The target is the Cullin N-terminal domain-containing protein from Mesangiospermae.

Target sequence: MNDRKTIDLQQGWEFMQKGITKLKNILEGLPEPQFSSEDYMMLYTTIYNMCTQKPPHDYSQQLYDKYKESFEEYIFSTVMPSLREKHDEFMLRELVKRWANHKVMVRWLSRFFHYLDRYFIARRSLPPLSEVGLSCFRDLVYHELYGKVRDAVISLIDQEREGEQIDRALLKNVLDIFVEIGMGHMSFYENDFEAAMLKDTAAYYSRKASSWILEDSCPDYMLKVK

Starting minibinder sequence: MSNENFEAMTLEEAEELEAWYVSQLANAKDLLIYLDEEQKELVENPDEDAPVMYELIEMEKELVRSRIEELKEDIIEVRKEIRKKRQ

Structure prediction before any mutation:
């Protein structure tokens, strides 16, 4: 038995979409059976076979495009709507959750499609699958929400400076997202975000010092500065 | 299950198919080497997914080994047909 049945692009993709939908459902917390090793291998084997068929039935390019489109569809239909309806700290918590889920999706989809990284992507000087997946979040989520995220982070920092207890782990997790997705553009975005934080720090303490002068006599002001 | 109709092919079509099989065989052998290296990296630098990934790579390697054997058989058969057509 030396020859495999040719897999039609639509039929093969319909099978892949069932697996991708199951993964999305798991990430959304819906009831789904766990992936077995057999389930993973059927998904991988489907991609492998579709990429290793005799010309003209090598669907490597189409599957590379559909891999990217799967992230774009999920972000557009689910991730961005959930983020847009939230503000401030609630938006930051949703962003951290959505980023964690996105990384899981990148990890497993890139594994299903891993054959593409070997011969299709390298030969065409295309971005690796993991980079494609992470770039979708950067380009569709980060670029839209950067300003709102920056402002929410600064607000949390100012709350802590006023003596309020804040979730420092949340703050760290948000900043880690910027490090992880800002690869080729990281220094530009980090510098602008960091510069805004430093400017706010200076403005905060300038207002605080002015408030102490206005409310307190000169001796009390001298004690607070010490 | 072979469905290739070698007899209906021209000599040029058969030669192109043979070249494609040879290329696929080389790619499959290289992939097997890469998968071995990827497994070694998982053992040396494990993360929380490493046991699942190790098993998936083992199953991948079995798929590739089976493909290698199929390609070897296909190459033999297409070369027999090429020899017939050149006579």
């Amino acid at each position: 038995m030396n020859d495999r049945k040719t897999i039609d692009l639509q039929q093969g993709w319909e099978f892949m979409q069932k697996g991708i939908t199951k993964l999305k459902n798991i990430l959304e917390g819906l009831p789904e059976p766990q992936f077995s090793s057999e389930d993973y291998m059927m998904l991988y084997t489907t991609i492998y076979n579709m990429c290793t068929q005799k010309p003209p039935h090598d669907y490597s390019q189409q599957l590379y495009d559909k891999y990217k489109e799967s992230f774009e569809e999920y972000i557009f239909s689910t991730v961005m709507p959930s983020l847009r309806e939230k503000h401030d700290e609630f938006m930051l918590r949703e962003l951290v959750k959505r980023w964690a889920n996105h990384k899981v999706m990148v990890r497993w989809l890139s594994r299903f499609f891993h054959y593409l990284d070997r011969y299709f992507i390298a030969r065409r000087s295309l971005p690796p699958l993991s980079e494609v997946g992470l770039s979708c979040f950067r380009d569709l989520v980060y670029h839209e929400l950067y300003g709102k995220v920056r402002d929410a982070v600064i607000s949390l920092i100012d709350q802590e400076r006023e003596g309020e207890q804040i979730d420092r782990a949340l703050l760290k997790n948000v900043l880690d997202i910027f490090v992880e997705i800002g690869m080729g553009h990281m220094s530009f975005y980090e510098n602008d975000f960091e510069a805004a934080m430093l400017k706010d720090t200076a403005a905060y303490y300038s207002r605080k010092a002015s408030s102490w002068i206005l409310e307190d006599s000169c001796p009390d002001y001298m004690l607070k500065v010490k | 299950m072979s469905n290739e109709n070698f007899e209906a092919m021209t000599l040029e079509e058969a030669e192109e198919l043979e070249a494609w099989y040879v290329s696929q065989l080389a790619n499959a052998k290289d992939l097997l080497i890469y998968l071995d290296e990827e497994q070694k990296e998982l053992v040396e630098n494990p993360d929380e997914d490493a046991p699942v990934m190790y098993e998936l790579i083992e199953m991948e390697k079995e798929l590739v080994r089976s493909r290698i054997e199929e390609l070897k058989e296909d190459i033999i058969e297409v070369r027999k047909e090429i020899r017939k057509k050149r006579q």

Every structure here, and every verdict on whether a mutation strengthens, weakens or maintains binding, comes from computation rather than measurement.

## Mutant 1: W20R

We begin with the starting design as our reference and make W20R, in the binder's first helix. This mutant is predicted to bind far more weakly. The tryptophan lies against target T52, Q53, K54 and P55, where a helix gives way to a loop. With arginine, the binder cannot be placed reliably, so we have no new contacts to read. Presumably this patch needs the broad ring, and a positive charge beside K54 is a poor substitute.

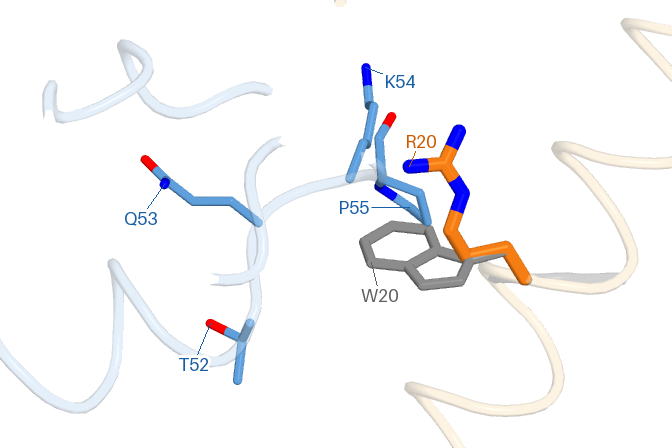
W20R, overlaid on the reference pose beside target T52, Q53, K54 and P55, with the old side chain gray, the new one orange and target residues blue. Each close-up shows one of several predicted models, with close polar atoms joined by dashes; some don't hold up in repeat predictions, and the text doesn't count them.

## Mutant 2: Y21D and R67W

Next we pair Y21D in the first helix with R67W in the second, and the calculation strongly disfavors the result. Position 21 loses its packing against target K54. At 67, tryptophan still touches target Y48 but gives up arginine's contact with R4 and its hydrogen bond to the T52 backbone. Binder L63 also comes away from Y48. With losses on both helices, we cannot assign the blame to either mutation.

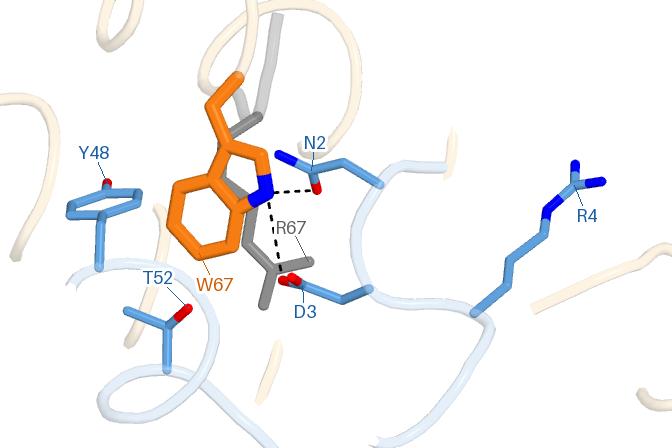
R67W, with target N2, D3, R4, Y48 and T52.

## Mutant 3: N27D and D30S

Together, N27D and D30S in the first helix are predicted to be tolerated. Position 27 trades a hydrogen bond to target R123 for a salt bridge, and S30 gains a hydrogen bond to target R118, while binder Y21 loses touch with target K54. Mutants that merely match the reference, like this one, are not carried forward.

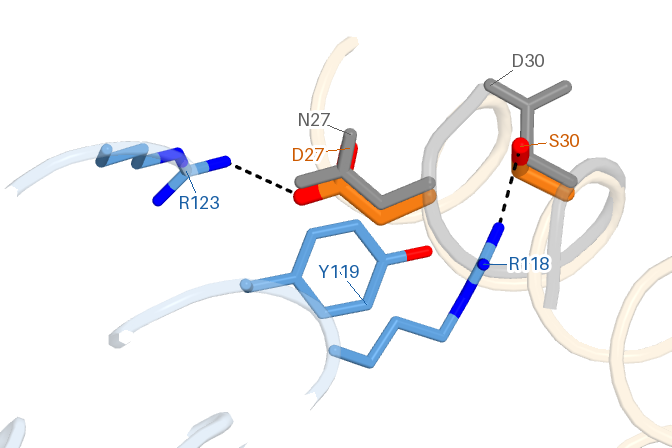
N27D and D30S, with target R118, Y119 and R123.

## Mutant 4: E4Q and E73Y

Combining E4Q, in the binder's N-terminal loop, with E73Y, in its second helix, makes little difference in silico. Glutamine gives up the salt bridge to target K54, and position 73 has no lasting contact either way. That salt bridge seems dispensable, as charge pairs on flexible loops often are.

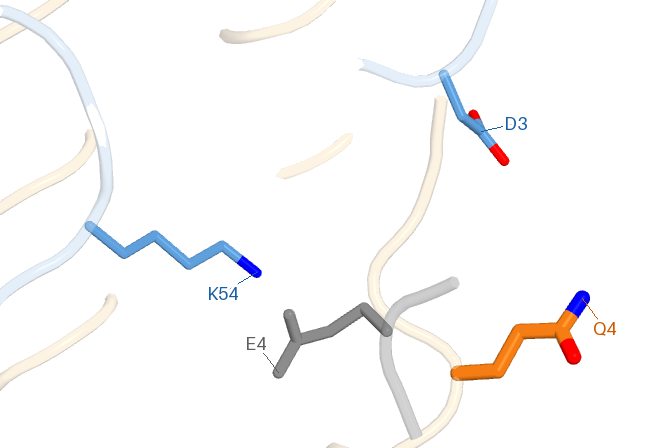
E4Q, with target D3 and K54.

## Mutant 5: S2N and N3Y

In the same loop, S2N with N3Y leaves predicted binding about where it was. Position 2 loses a glancing contact with target D3, while the tyrosine settles against target M1 and K54. Farther off, binder E60 moves its hydrogen bond from target Y44 to Y40, and binder L56 reaches target W108. The added packing brings no evident benefit.

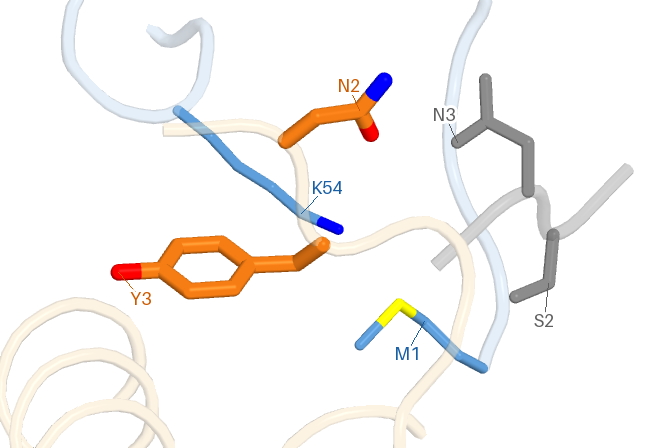
S2N and N3Y near target M1 and K54, with the old binder overlaid on the new pose.

## Mutant 6: N27D

Now we take N27D alone, and the calculation is indifferent. Aspartate keeps the packing on target Y119, adds a backbone hydrogen bond there, and forms the salt bridge with R123. Asparagine already hydrogen-bonds to that arginine, so the cost of stripping water from a charged group may cancel the added attraction.

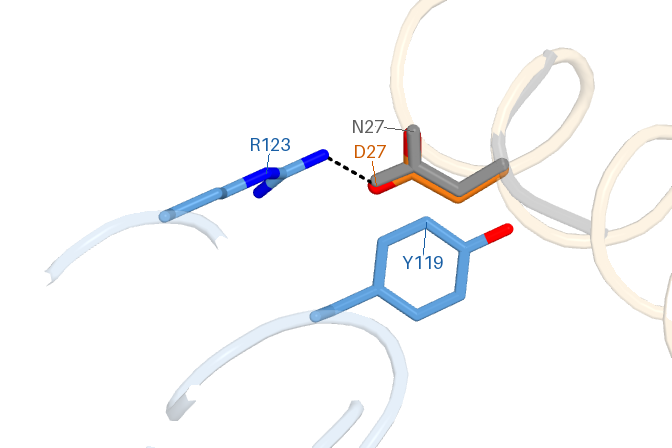
N27D, with target Y119 and R123.

## Mutant 7: N3D

Back in the loop, N3D is predicted to be neutral. Neither side chain holds a stable contact with the target, which probably explains why. Elsewhere, binder E60 loses its hydrogen bond to target Y44 and gains packing against M41.

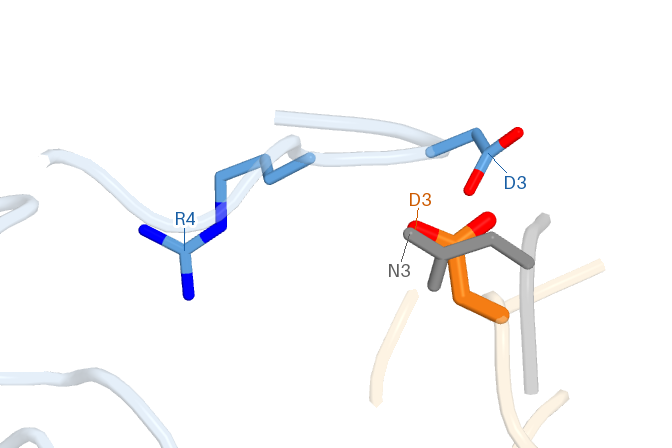
N3D, with target D3 and R4.

## Mutant 8: Y34A

Y34A, late in the first helix, performs on a par with the reference in silico. Tyrosine rests on target H114 and R118, whereas alanine only grazes R118. Binder L31 picks up target Y119, which might compensate, or the ring may simply contribute little. Compare W20: aromatic residues at an interface need not matter equally.

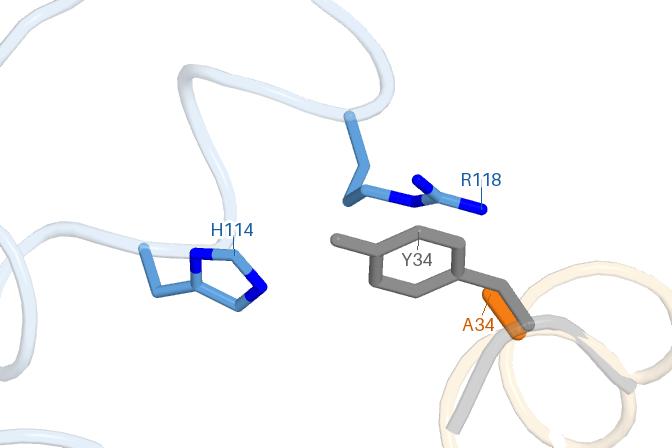
Y34A, with target H114 and R118.

## Mutant 9: M1S and L17S

Here we combine M1S at the N-terminus with L17S in the first helix, and the mutant is predicted to bind more tightly. Position 1 only brushes the target's N-terminal residues, before and after. At 17, leucine's packing against target K54 becomes a hydrogen bond from serine, and binder E4 gains packing on that lysine too. A hydroxyl plausibly suits the lysine's charged tip, though we cannot separate the mutations. Both are carried forward in the new reference.

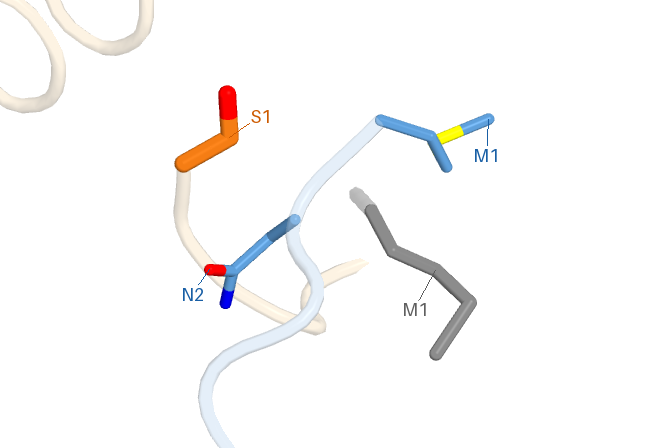
M1S near target M1 and N2, with the old binder overlaid on the new pose.

## Mutant 10: M9W

On this new background, the loop mutation M9W is predicted to be tolerated, without gain. Methionine and tryptophan both just skim target K54, so the larger ring apparently finds nothing more to grip. Binder E4 loses its packing on K54 at no evident cost.

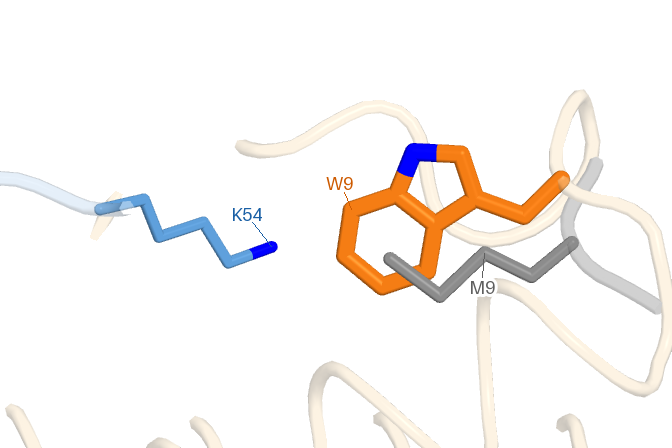
M9W, with target K54.

## Mutant 11: D30S and E38R

D30S returns alongside E38R, both in the first helix, and the pair is neither favored nor disfavored by the calculation. In the current reference, D30 forms a salt bridge with target R118, which serine replaces with a hydrogen bond. E38 pairs with target R111 and hydrogen-bonds to H114, while arginine hardly reaches H114. Target R111 also loses its salt bridge to binder E60 but gains one to binder D49, so this charged network may be able to swap partners.

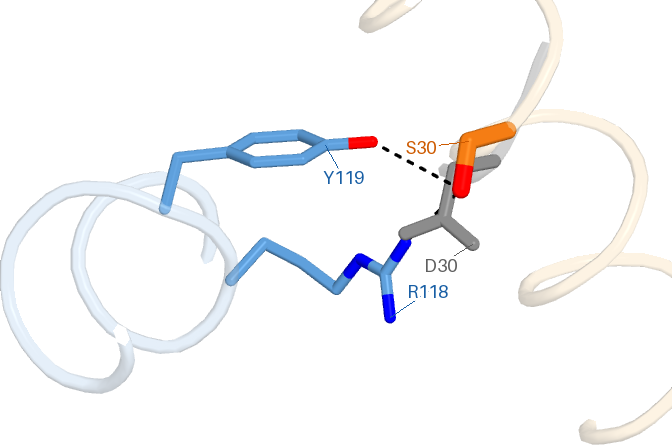
D30S, with target R118 and Y119.

## Mutant 12: S17T

With S17T, predicted binding holds steady. Threonine preserves the hydrogen bond to target K54 and adds packing there, as binder E4 loses its own. This fits the idea that the hydroxyl is the useful feature, without proving it. Serine stays.

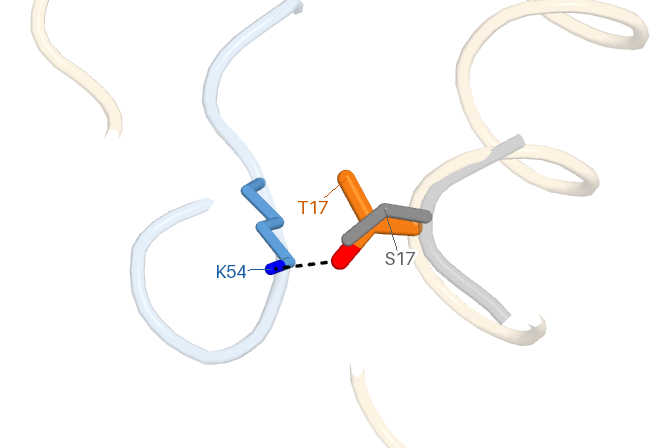
S17T, with target K54.

## Mutant 13: R67H

R67H, in the second helix, outperforms the reference in silico. Arginine leans on target Y48 but puts its positive charge near target R4. Histidine keeps that packing, hydrogen-bonds to Y48 and also rests against T52. The gain probably reflects less repulsion together with a better polar fit. Tryptophan removed the charge too, but made no such hydrogen bond, and its effect was entangled with Y21D. H67 joins the reference.

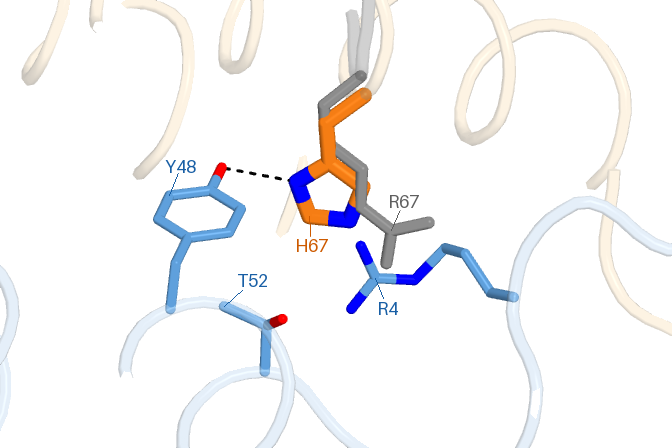
R67H, with target R4, Y48 and T52.

## Mutant 14: N3G

The calculation rates N3G about level with the updated reference. Glycine, like asparagine, makes no persistent target contact. Having also seen tyrosine and aspartate here, we can infer that this loop position is permissive.

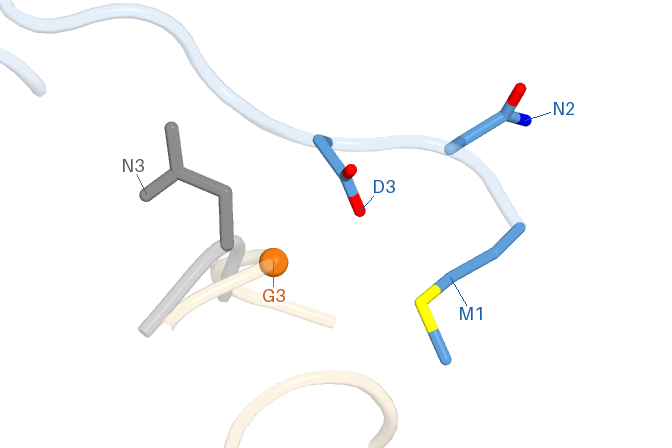
N3G, with target M1, N2 and D3.

## Mutant 15: M53V

M53V, in the second helix, is predicted to bind about as well as the reference. Methionine spans target W108 and R111, while the shorter valine reaches only R111. Touching W108 from this position appears optional, perhaps because binder L56 also covers it in the reference.

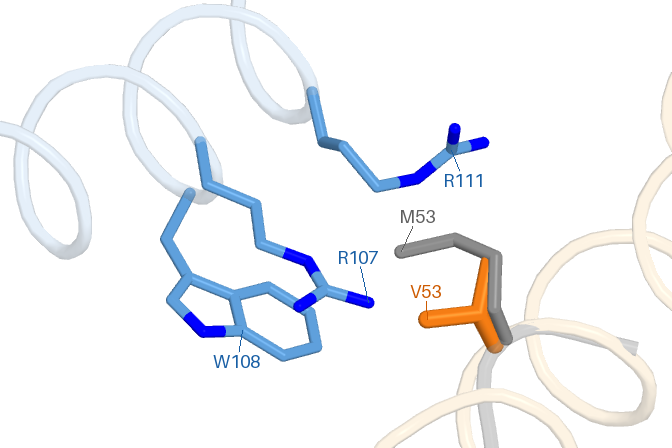
M53V, with target R107, W108 and R111.

## Mutant 16: S23D

For S23D, in the first helix, computed binding is essentially unchanged. Serine has no regular target partner, and aspartate gains a salt bridge to target R123. Meanwhile binder L31 loses a backbone hydrogen bond to target Y119, and binder E70 its packing on target R4, which may offset the gain.

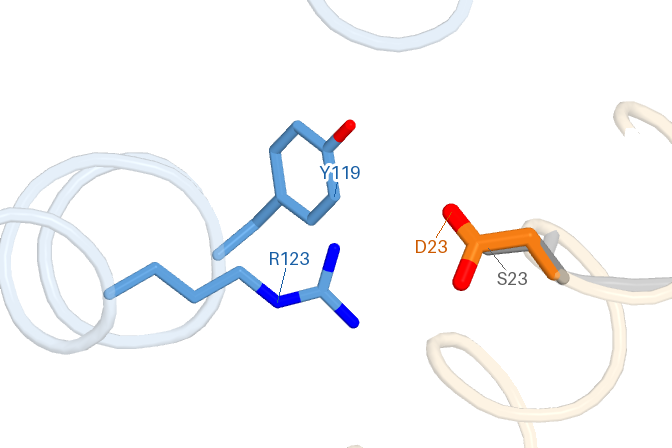
S23D, with target Y119 and R123.

## The final design and what the target wants

The best design in the series carries M1S, L17S and R67H. It is predicted to bind far more tightly than the start, with a confidently modelled interface.

Final sequence: SSNENFEAMTLEEAEESEAWYVSQLANAKDLLIYLDEEQKELVENPDEDAPVMYELIEMEKELVRSHIEELKEDIIEVRKEIRKKRQ

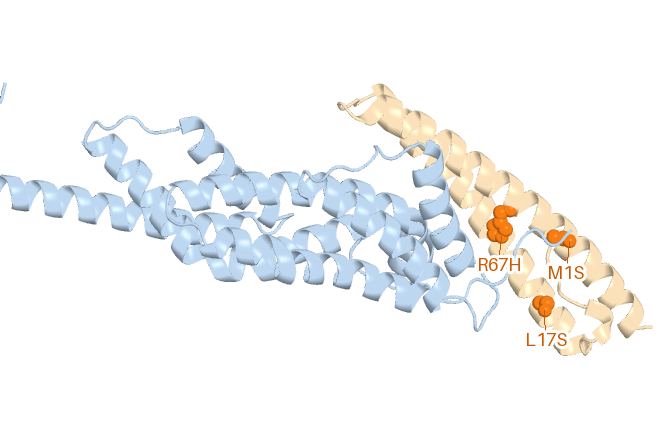
The whole final complex, with the target pale blue, the binder pale orange and the side chains that differ from the start as orange spheres.

So what do the predictions favor? Around target T52 to P55, they favor a broad aromatic at binder position 20, and probably a small hydroxyl residue at 17 to hydrogen-bond with K54. At 67 they favor histidine, which engages target Y48 and T52 without arginine's charge near R4.

The rest of the modelled interface runs along both binder helices. L56, M59, E60, L63 and V64 cover the target helix from S37 to Y48, and binder L31 lies against target Y115, R118 and Y119. These mostly hydrophobic positions were never mutated, so the case for keeping them rests on contacts alone.

Polar and acidic binder residues at 27, 30, 38, 47 and 49 face the target's arginines, but extra salt bridges to R123 bring no predicted gain. Neither does added bulk in the binder's N-terminal loop, and positions 34 and 53 accept smaller side chains. What the predictions warn against is arginine in place of W20, positive charge beside target R4, and the combination of Y21D with R67W.